# Fitting a minibinder to GDP-mannose pyrophosphatase

The surface covered by this 90-residue minibinder consists of a helical stretch, a neighbouring loop and a few strand residues of GDP-mannose pyrophosphatase from Planctomycetales. Two binder helices lie against it. All structures and binding effects described here are predicted by computation, and none is an experimental observation.

Target sequence: MSDLPKEILAETKFLRMIQAGHWTYVQRPNTTGAIAIVALTDNREIILVKQHRIPVDRTVIELPAGLVGDLDEHADESLITAAERELVEETGYHATNIQVLFDGVSSAGLTDERIHLVLATGLSKVSDGGGDATEDISVHVVSLDNVDAWINAQRQLGCDVDFKVFAGLYYVRTCRKPCVQQNRF

Starting binder: SQAEYELQRIIGSLEEFTELFNQVMAEKAAAKGAPKAEREEEQEIIDEVMAALQNALEDLRRFVEEHPDSKRAQEALARFAEIIAALEAQ

On the binder's first helix, Arg9 and Glu16 make polar contacts, while Phe17, Leu20 and Val24 cover target Trp150, Ala153 and Leu157. The second helix runs from target Gln156 to Asn146. Each design adds swaps to the incumbent, the best design so far, and is compared with it. Residues belong to the binder unless marked as the target's.

## Design 1: Ile49 and Glu55

What happens with isoleucine in place of Val49 and glutamate in place of Asn55?

Result: The design ranks worse. Val49 only grazes target Ala149 and Ala153, and Asn55 hydrogen-bonds to target Asn146. Extra bulk or charge may fit poorly, but the variant cannot be placed reliably enough to tell.

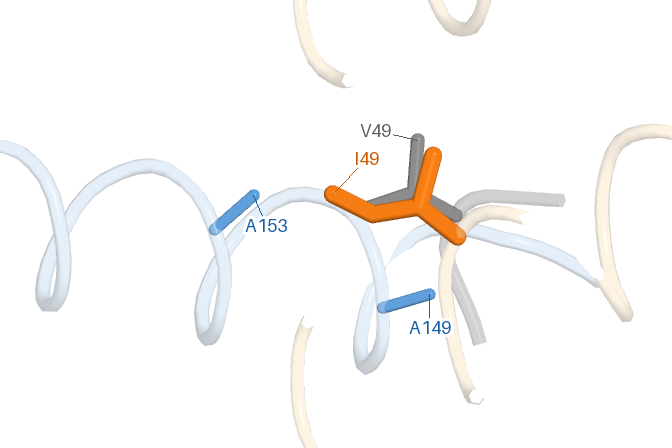
Isoleucine in place of Val49 near target Ala149 and Ala153, with the old side chain gray, the new one orange and target residues blue. The close-ups each come from a single predicted structure, whose polar contacts are dashed; some don't hold up in repeat predictions, and the text doesn't count them.

## Design 2: Pro9 and Pro42

How does the binder fare with proline in place of both Arg9 and Glu42?

Result: The swaps are predicted to be very damaging. Arg9 forms a salt bridge with target Glu45, and Glu42 hydrogen-bonds to target Gln156. Proline can do neither and disrupts helices, which may explain why no dependable binding arrangement emerges.

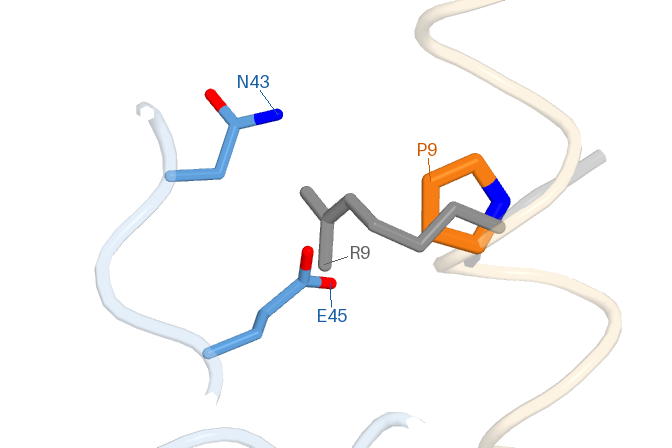
Proline in place of Arg9, overlaid on the earlier pose beside target Asn43 and Glu45.

## Design 3: Pro9 and Val17

What about proline in place of Arg9 with valine in place of Phe17?

Result: This ranks far worse, and its position on the target is uncertain. Besides giving up the salt bridge, it removes the ring that rests against target Asn146 and Trp150. Either loss could matter.

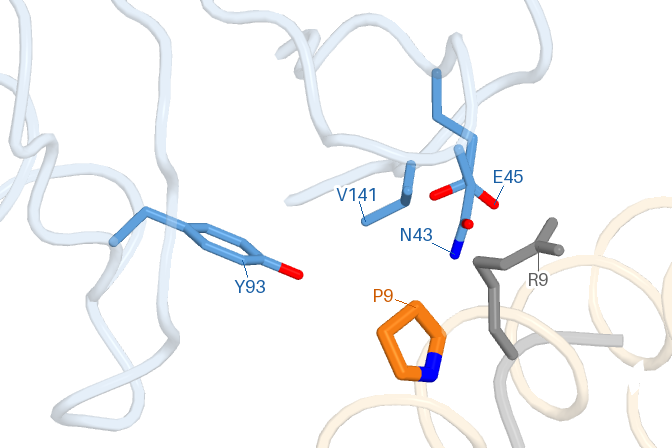
Proline in place of Arg9 near target Asn43, Glu45, Tyr93 and Val141.

## Design 4: Leu17 and Gln55

What follows from leucine in place of Phe17 and glutamine in place of Asn55?

Result: The pair is expected to hurt greatly. Both original residues meet target Asn146, and the variant has no trustworthy placement. Leucine remains hydrophobic and glutamine remains an amide, so shape or length probably matters at one position or both.

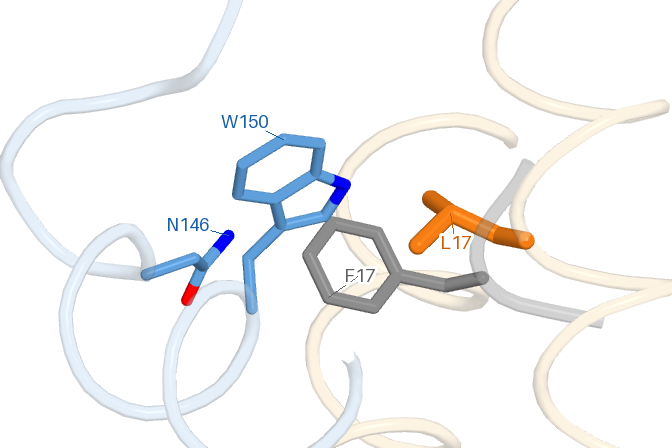
Leucine in place of Phe17 beside target Asn146 and Trp150.

## Design 5: Lys27 and Arg42

How does the interface respond to lysine in place of Glu27 and arginine in place of Glu42?

Result: The modelled interface improves, and this design replaces the start as incumbent. Glu27 only brushes target Gln156 and Leu157, whereas Lys27 hydrogen-bonds to the backbone of that glutamine. Arg42 keeps the contacts Glu42 makes with the same residue. Lysine's ability to donate a hydrogen bond may help, though neither swap is tested alone.

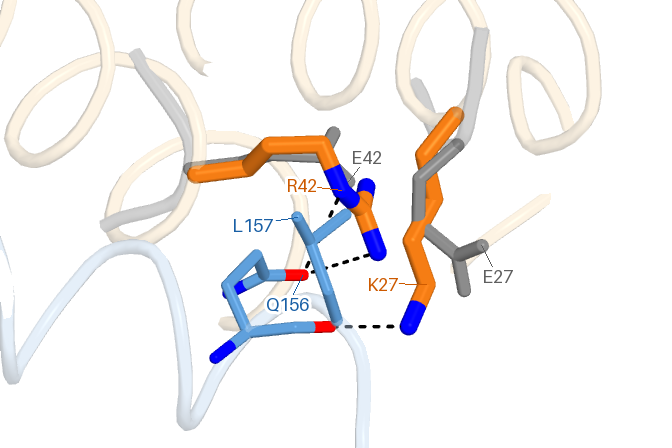
Lysine in place of Glu27 and arginine in place of Glu42, near target Gln156 and Leu157.

## Design 6: Ile42 and Thr45

What comes of isoleucine in place of Arg42 and threonine in place of Ile45?

Result: The design ranks far better, and both swaps carry forward. Position 42 gives up its hydrogen bond to target Gln156, Thr45 keeps isoleucine's contacts with target Asn152, Ala153 and Gln156, and Phe17 now reaches target Ala149. A smaller, more polar residue may sit more comfortably between the two amides, but the contacts do not explain so large a gain.

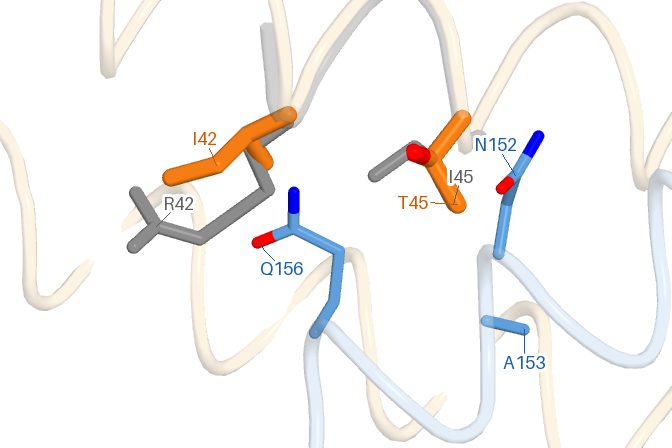
Threonine in place of Ile45 and isoleucine in place of Arg42, with target Asn152, Ala153 and Gln156.

## Design 7: Arg5 and Ser48

Where do arginine in place of Tyr5 and serine in place of Glu48 leave the binder?

Result: They are expected to hurt. Arg5 loses tyrosine's faint contacts with target Asn43, Glu45 and Tyr93. Ser48 still meets target Ala149 but seems too short to keep glutamate's hydrogen bond to target Asn152.

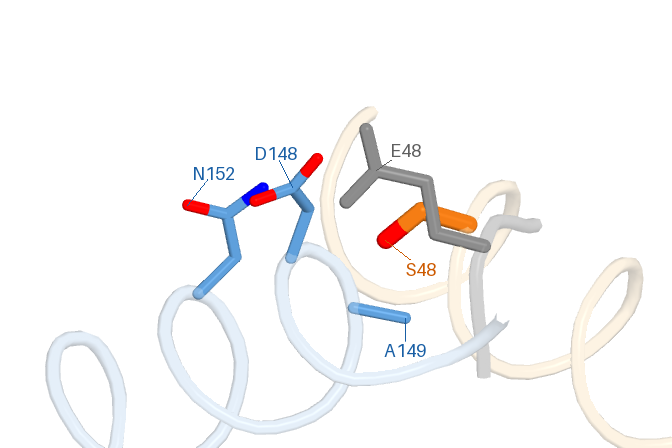
Serine in place of Glu48 near target Asp148, Ala149 and Asn152.

## Design 8: Gln9 and Val17

What is the effect of glutamine in place of Arg9 and valine in place of Phe17?

Result: The modelled interface deteriorates sharply. Neutral glutamine cannot keep the salt bridge to target Glu45. Valine makes no lasting contact where the larger ring spans target Asn146, Ala149 and Trp150.

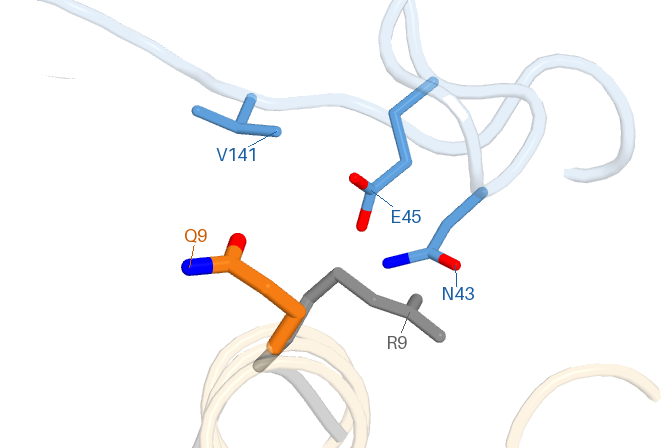
Glutamine in place of Arg9 near target Asn43, Glu45 and Val141.

## Design 9: Glu37 and Glu47

What happens with glutamate in place of both Ala37 and Asp47?

Result: The swaps are predicted to be tolerated, ranking about level with the incumbent, which stays. Neither position holds a contact with the target before or after, although Glu16 stops resting against target Trp150.

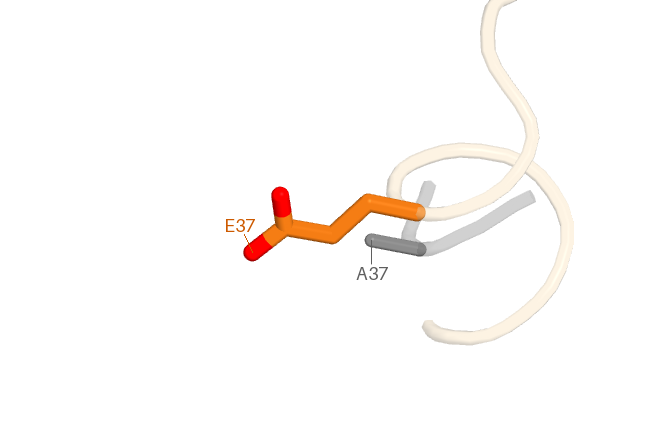
Glutamate in place of Ala37, with no target residue close enough to draw.

## Design 10: Arg16 and Leu24

How do arginine in place of Glu16 and leucine in place of Val24 fare?

Result: Together they rank far worse. Arg16 still lies against target Trp150 but loses glutamate's hydrogen bonds to it and to target His140, suggesting that these rings want an acceptor. Leu24 keeps target Leu157 while trading Ala153 for Gln156.

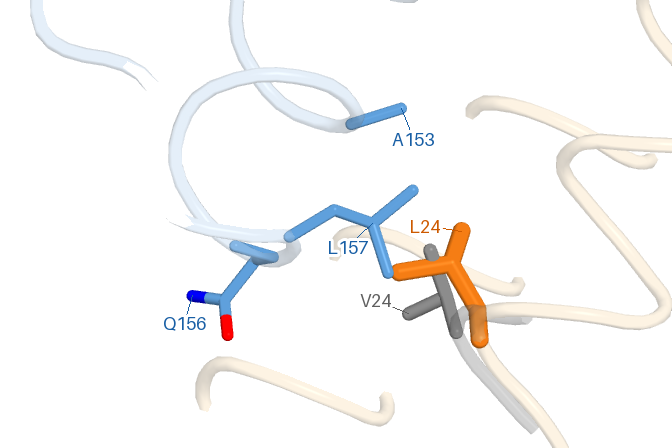
Leucine in place of Val24 near target Ala153, Gln156 and Leu157.

## Design 11: Asp16 and Val20

What about aspartate in place of Glu16 and valine in place of Leu20?

Result: Shortening both is predicted to be very damaging. Asp16 keeps the charge but loses both hydrogen bonds, and Val20 retains target Ala153 without reaching Trp150. Phe17, Val24 and Thr45 also shed contacts, suggesting a wider loosening.

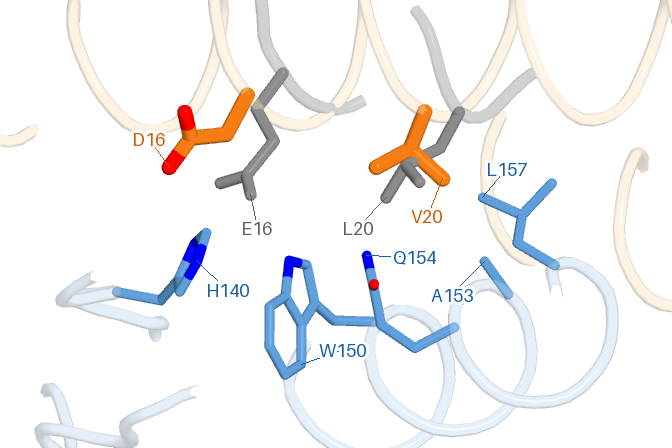
Valine in place of Leu20 and aspartate in place of Glu16, near target His140, Trp150 and Ala153.

## Design 12: Asp16 and Tyr41

What if aspartate in place of Glu16 comes with tyrosine in place of Glu41?

Result: The design ranks worse. Where Glu41 only skims target Gln156, Tyr41 leans on it and hydrogen-bonds to target Arg155. Thr45 also gains a bond to that glutamine. These additions apparently cannot offset Asp16 losing hold of the target.

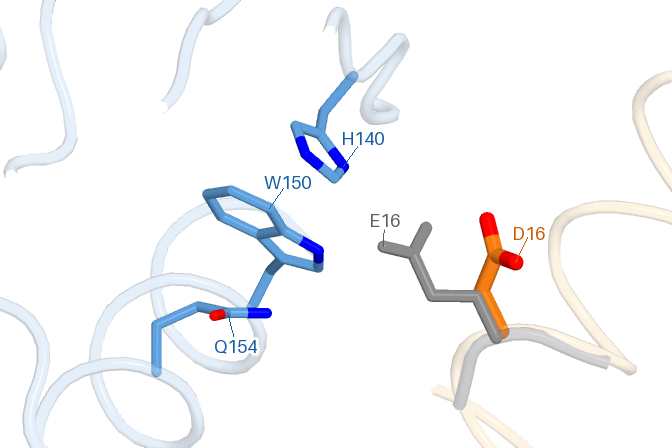
Aspartate in place of Glu16 near target His140, Trp150 and Gln154.

## Design 13: Gly20 and Phe48

How does the binder respond to glycine in place of Leu20 and phenylalanine in place of Glu48?

Result: The modelled interface deteriorates greatly. Glycine removes the side chain covering target Trp150 and Ala153. Phe48 reaches both but forfeits the hydrogen bond to target Asn152. The binder shifts, its N-terminal end meeting target Lys125 and Val126, while Glu16 leaves target Trp150 and Phe17 leaves target Asn146.

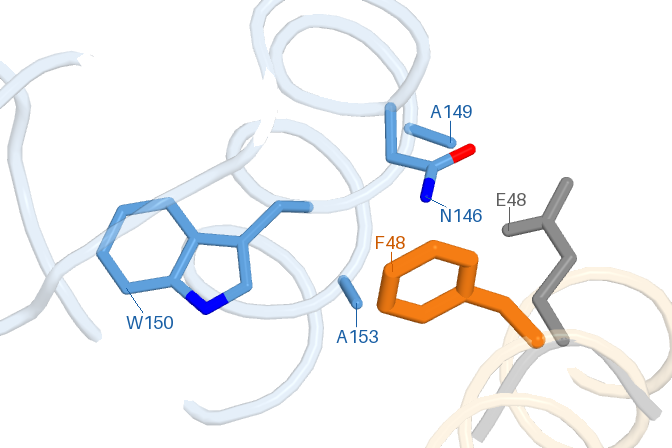
Phenylalanine in place of Glu48 near target Ala149, Trp150 and Ala153, with the old binder overlaid on the new pose.

## Design 14: His16 and Arg20

What follows from histidine in place of Glu16 and arginine in place of Leu20?

Result: This is expected to hurt severely. No reliable placement emerges, so the reason is an inference: histidine removes the carboxylate serving target His140 and Trp150, while arginine brings charge to a hydrophobic patch.

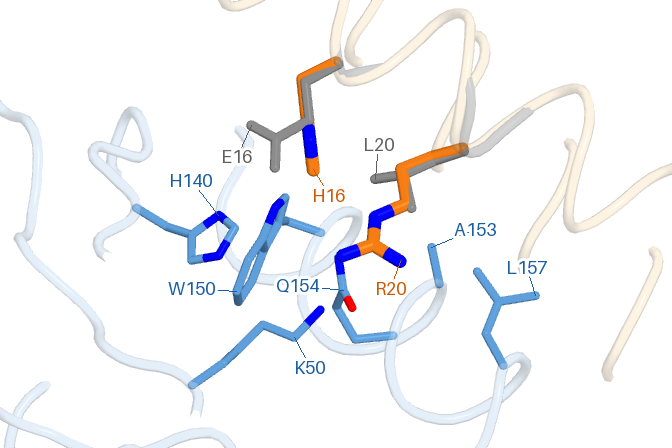
Arginine in place of Leu20 and histidine in place of Glu16, overlaid on the earlier pose near target His140, Trp150 and Ala153.

## Design 15: Tyr42 and Glu52

What comes of tyrosine in place of Ile42 and glutamate in place of Ala52?

Result: The variant ranks far worse and cannot be positioned with confidence. Ile42 has little contact with target Gln156, but Ala52 sits directly against target Asn146, where a long, charged side chain may not fit.

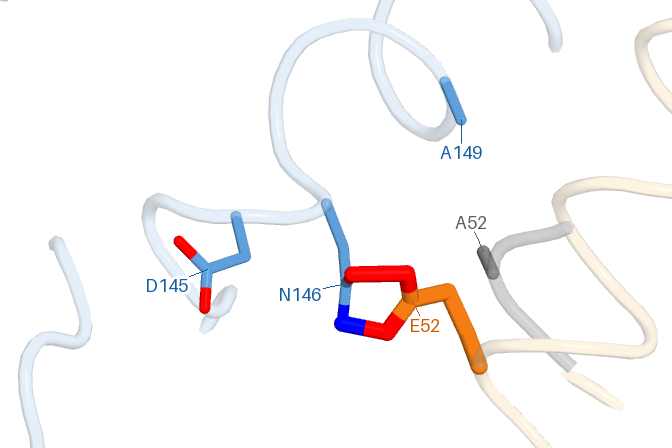
Glutamate in place of Ala52 near target Asp145, Asn146 and Ala149.

## Design 16: Asp41 and Gly52

How do aspartate in place of Glu41 and glycine in place of Ala52 compare with the incumbent?

Result: They are predicted to be damaging. Position 41 still only grazes target Gln156. Gly52 exchanges alanine's packing against target Asn146 for a hydrogen bond through its own backbone, and Phe17 loses target Ala149. Alanine's methyl group may support both the fit and the helix.

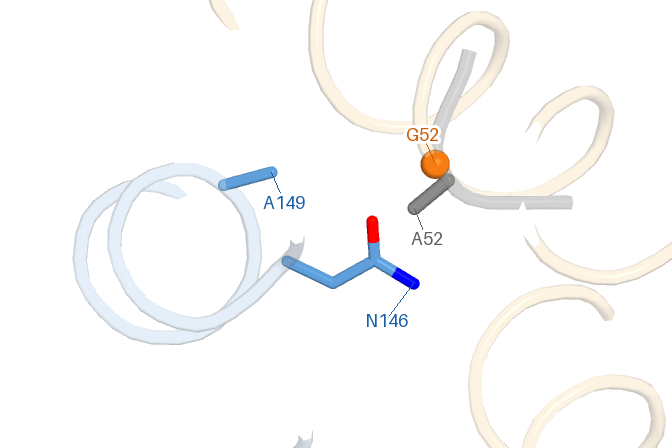
Glycine in place of Ala52 beside target Asn146 and Ala149.

## Design 17: Leu27 and Asn42

What is the effect of leucine in place of Lys27 and asparagine in place of Ile42?

Result: The design ranks far worse. Leu27 touches target Gln156 and Leu157 but cannot make lysine's hydrogen bonds, and Phe17 loses target Ala149. Asn42, Thr45 and the Glu41 backbone all gain bonds to target Gln156, so new hydrogen bonds alone do not ensure a better prediction.

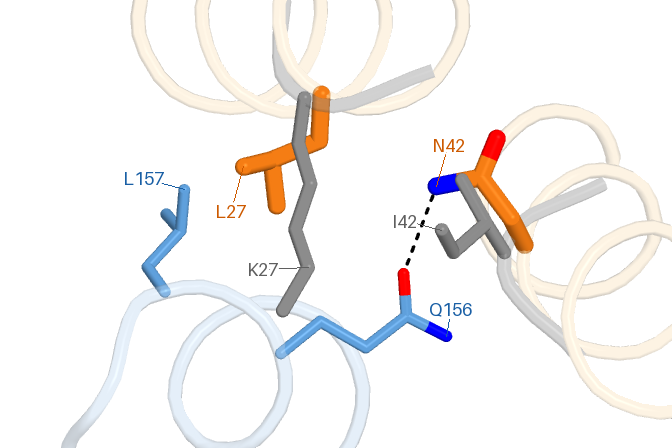
Leucine in place of Lys27 and asparagine in place of Ile42, near target Gln156 and Leu157.

## Design 18: Leu24 and Thr56

What happens with leucine in place of Val24 and threonine in place of Ala56?

Result: The pair is predicted to be advantageous and joins the incumbent. Leu24 keeps target Ala153 and Leu157 and adds Gln156. Thr56 hydrogen-bonds to target Asn146, where alanine has no lasting contact, though Phe17 loses target Ala149. Leu24 also appears in design 10, which points to Arg16 as the likelier problem there.

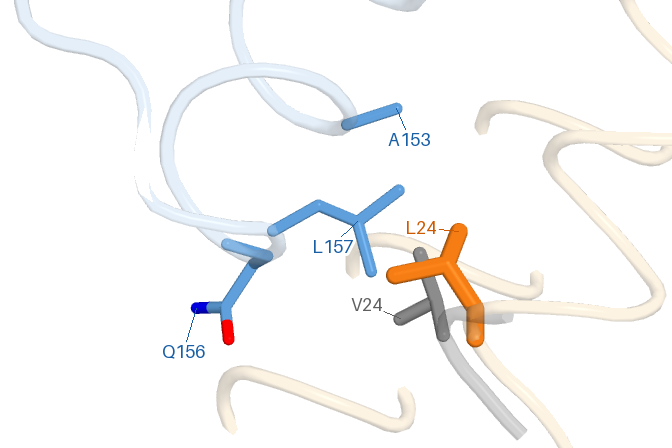
Leucine in place of Val24 beside target Ala153, Gln156 and Leu157.

## The resulting binder

Design 18 is the best overall and ranks far better than the start, with a confidently predicted interface. It carries Leu24, Lys27, Ile42, Thr45 and Thr56.

Final sequence: SQAEYELQRIIGSLEEFTELFNQLMAKKAAAKGAPKAEREEIQETIDEVMAALQNTLEDLRRFVEEHPDSKRAQEALARFAEIIAALEAQ

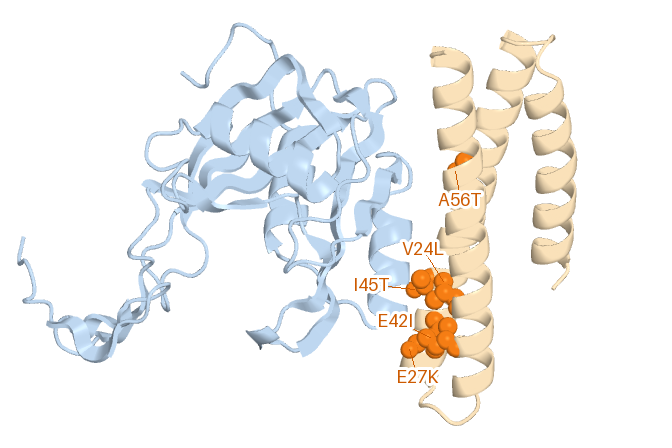
The final complex, with the target pale blue, the binder pale orange and side chains that differ from the start as orange spheres.

## What this target wants

Because the swaps come in pairs, preferences at single positions are inferred. On the first helix, the predictions favor a positive Arg9 opposite target Glu45, and an acceptor with the reach of Glu16 for target His140 and Trp150. Aromatic Phe17 and aliphatic Leu20 and Leu24 cover the strip formed by target Trp150, Ala153 and Leu157, while Lys27 donates a hydrogen bond to the backbone of target Gln156.

On the second helix, they favor Ile42 paired with compact Thr45, and Glu48 reaching target Asn152. Around target Asn146, they prefer small Ala52 beside polar Asn55 and Thr56.

The predictions argue against helical prolines, shortening or reversing the acid at 16, shrinking the hydrophobic residues at 17 and 20, and placing charge or glycine at 20 or 52. In these designs, extra contacts elsewhere do not make up for losing the central ones.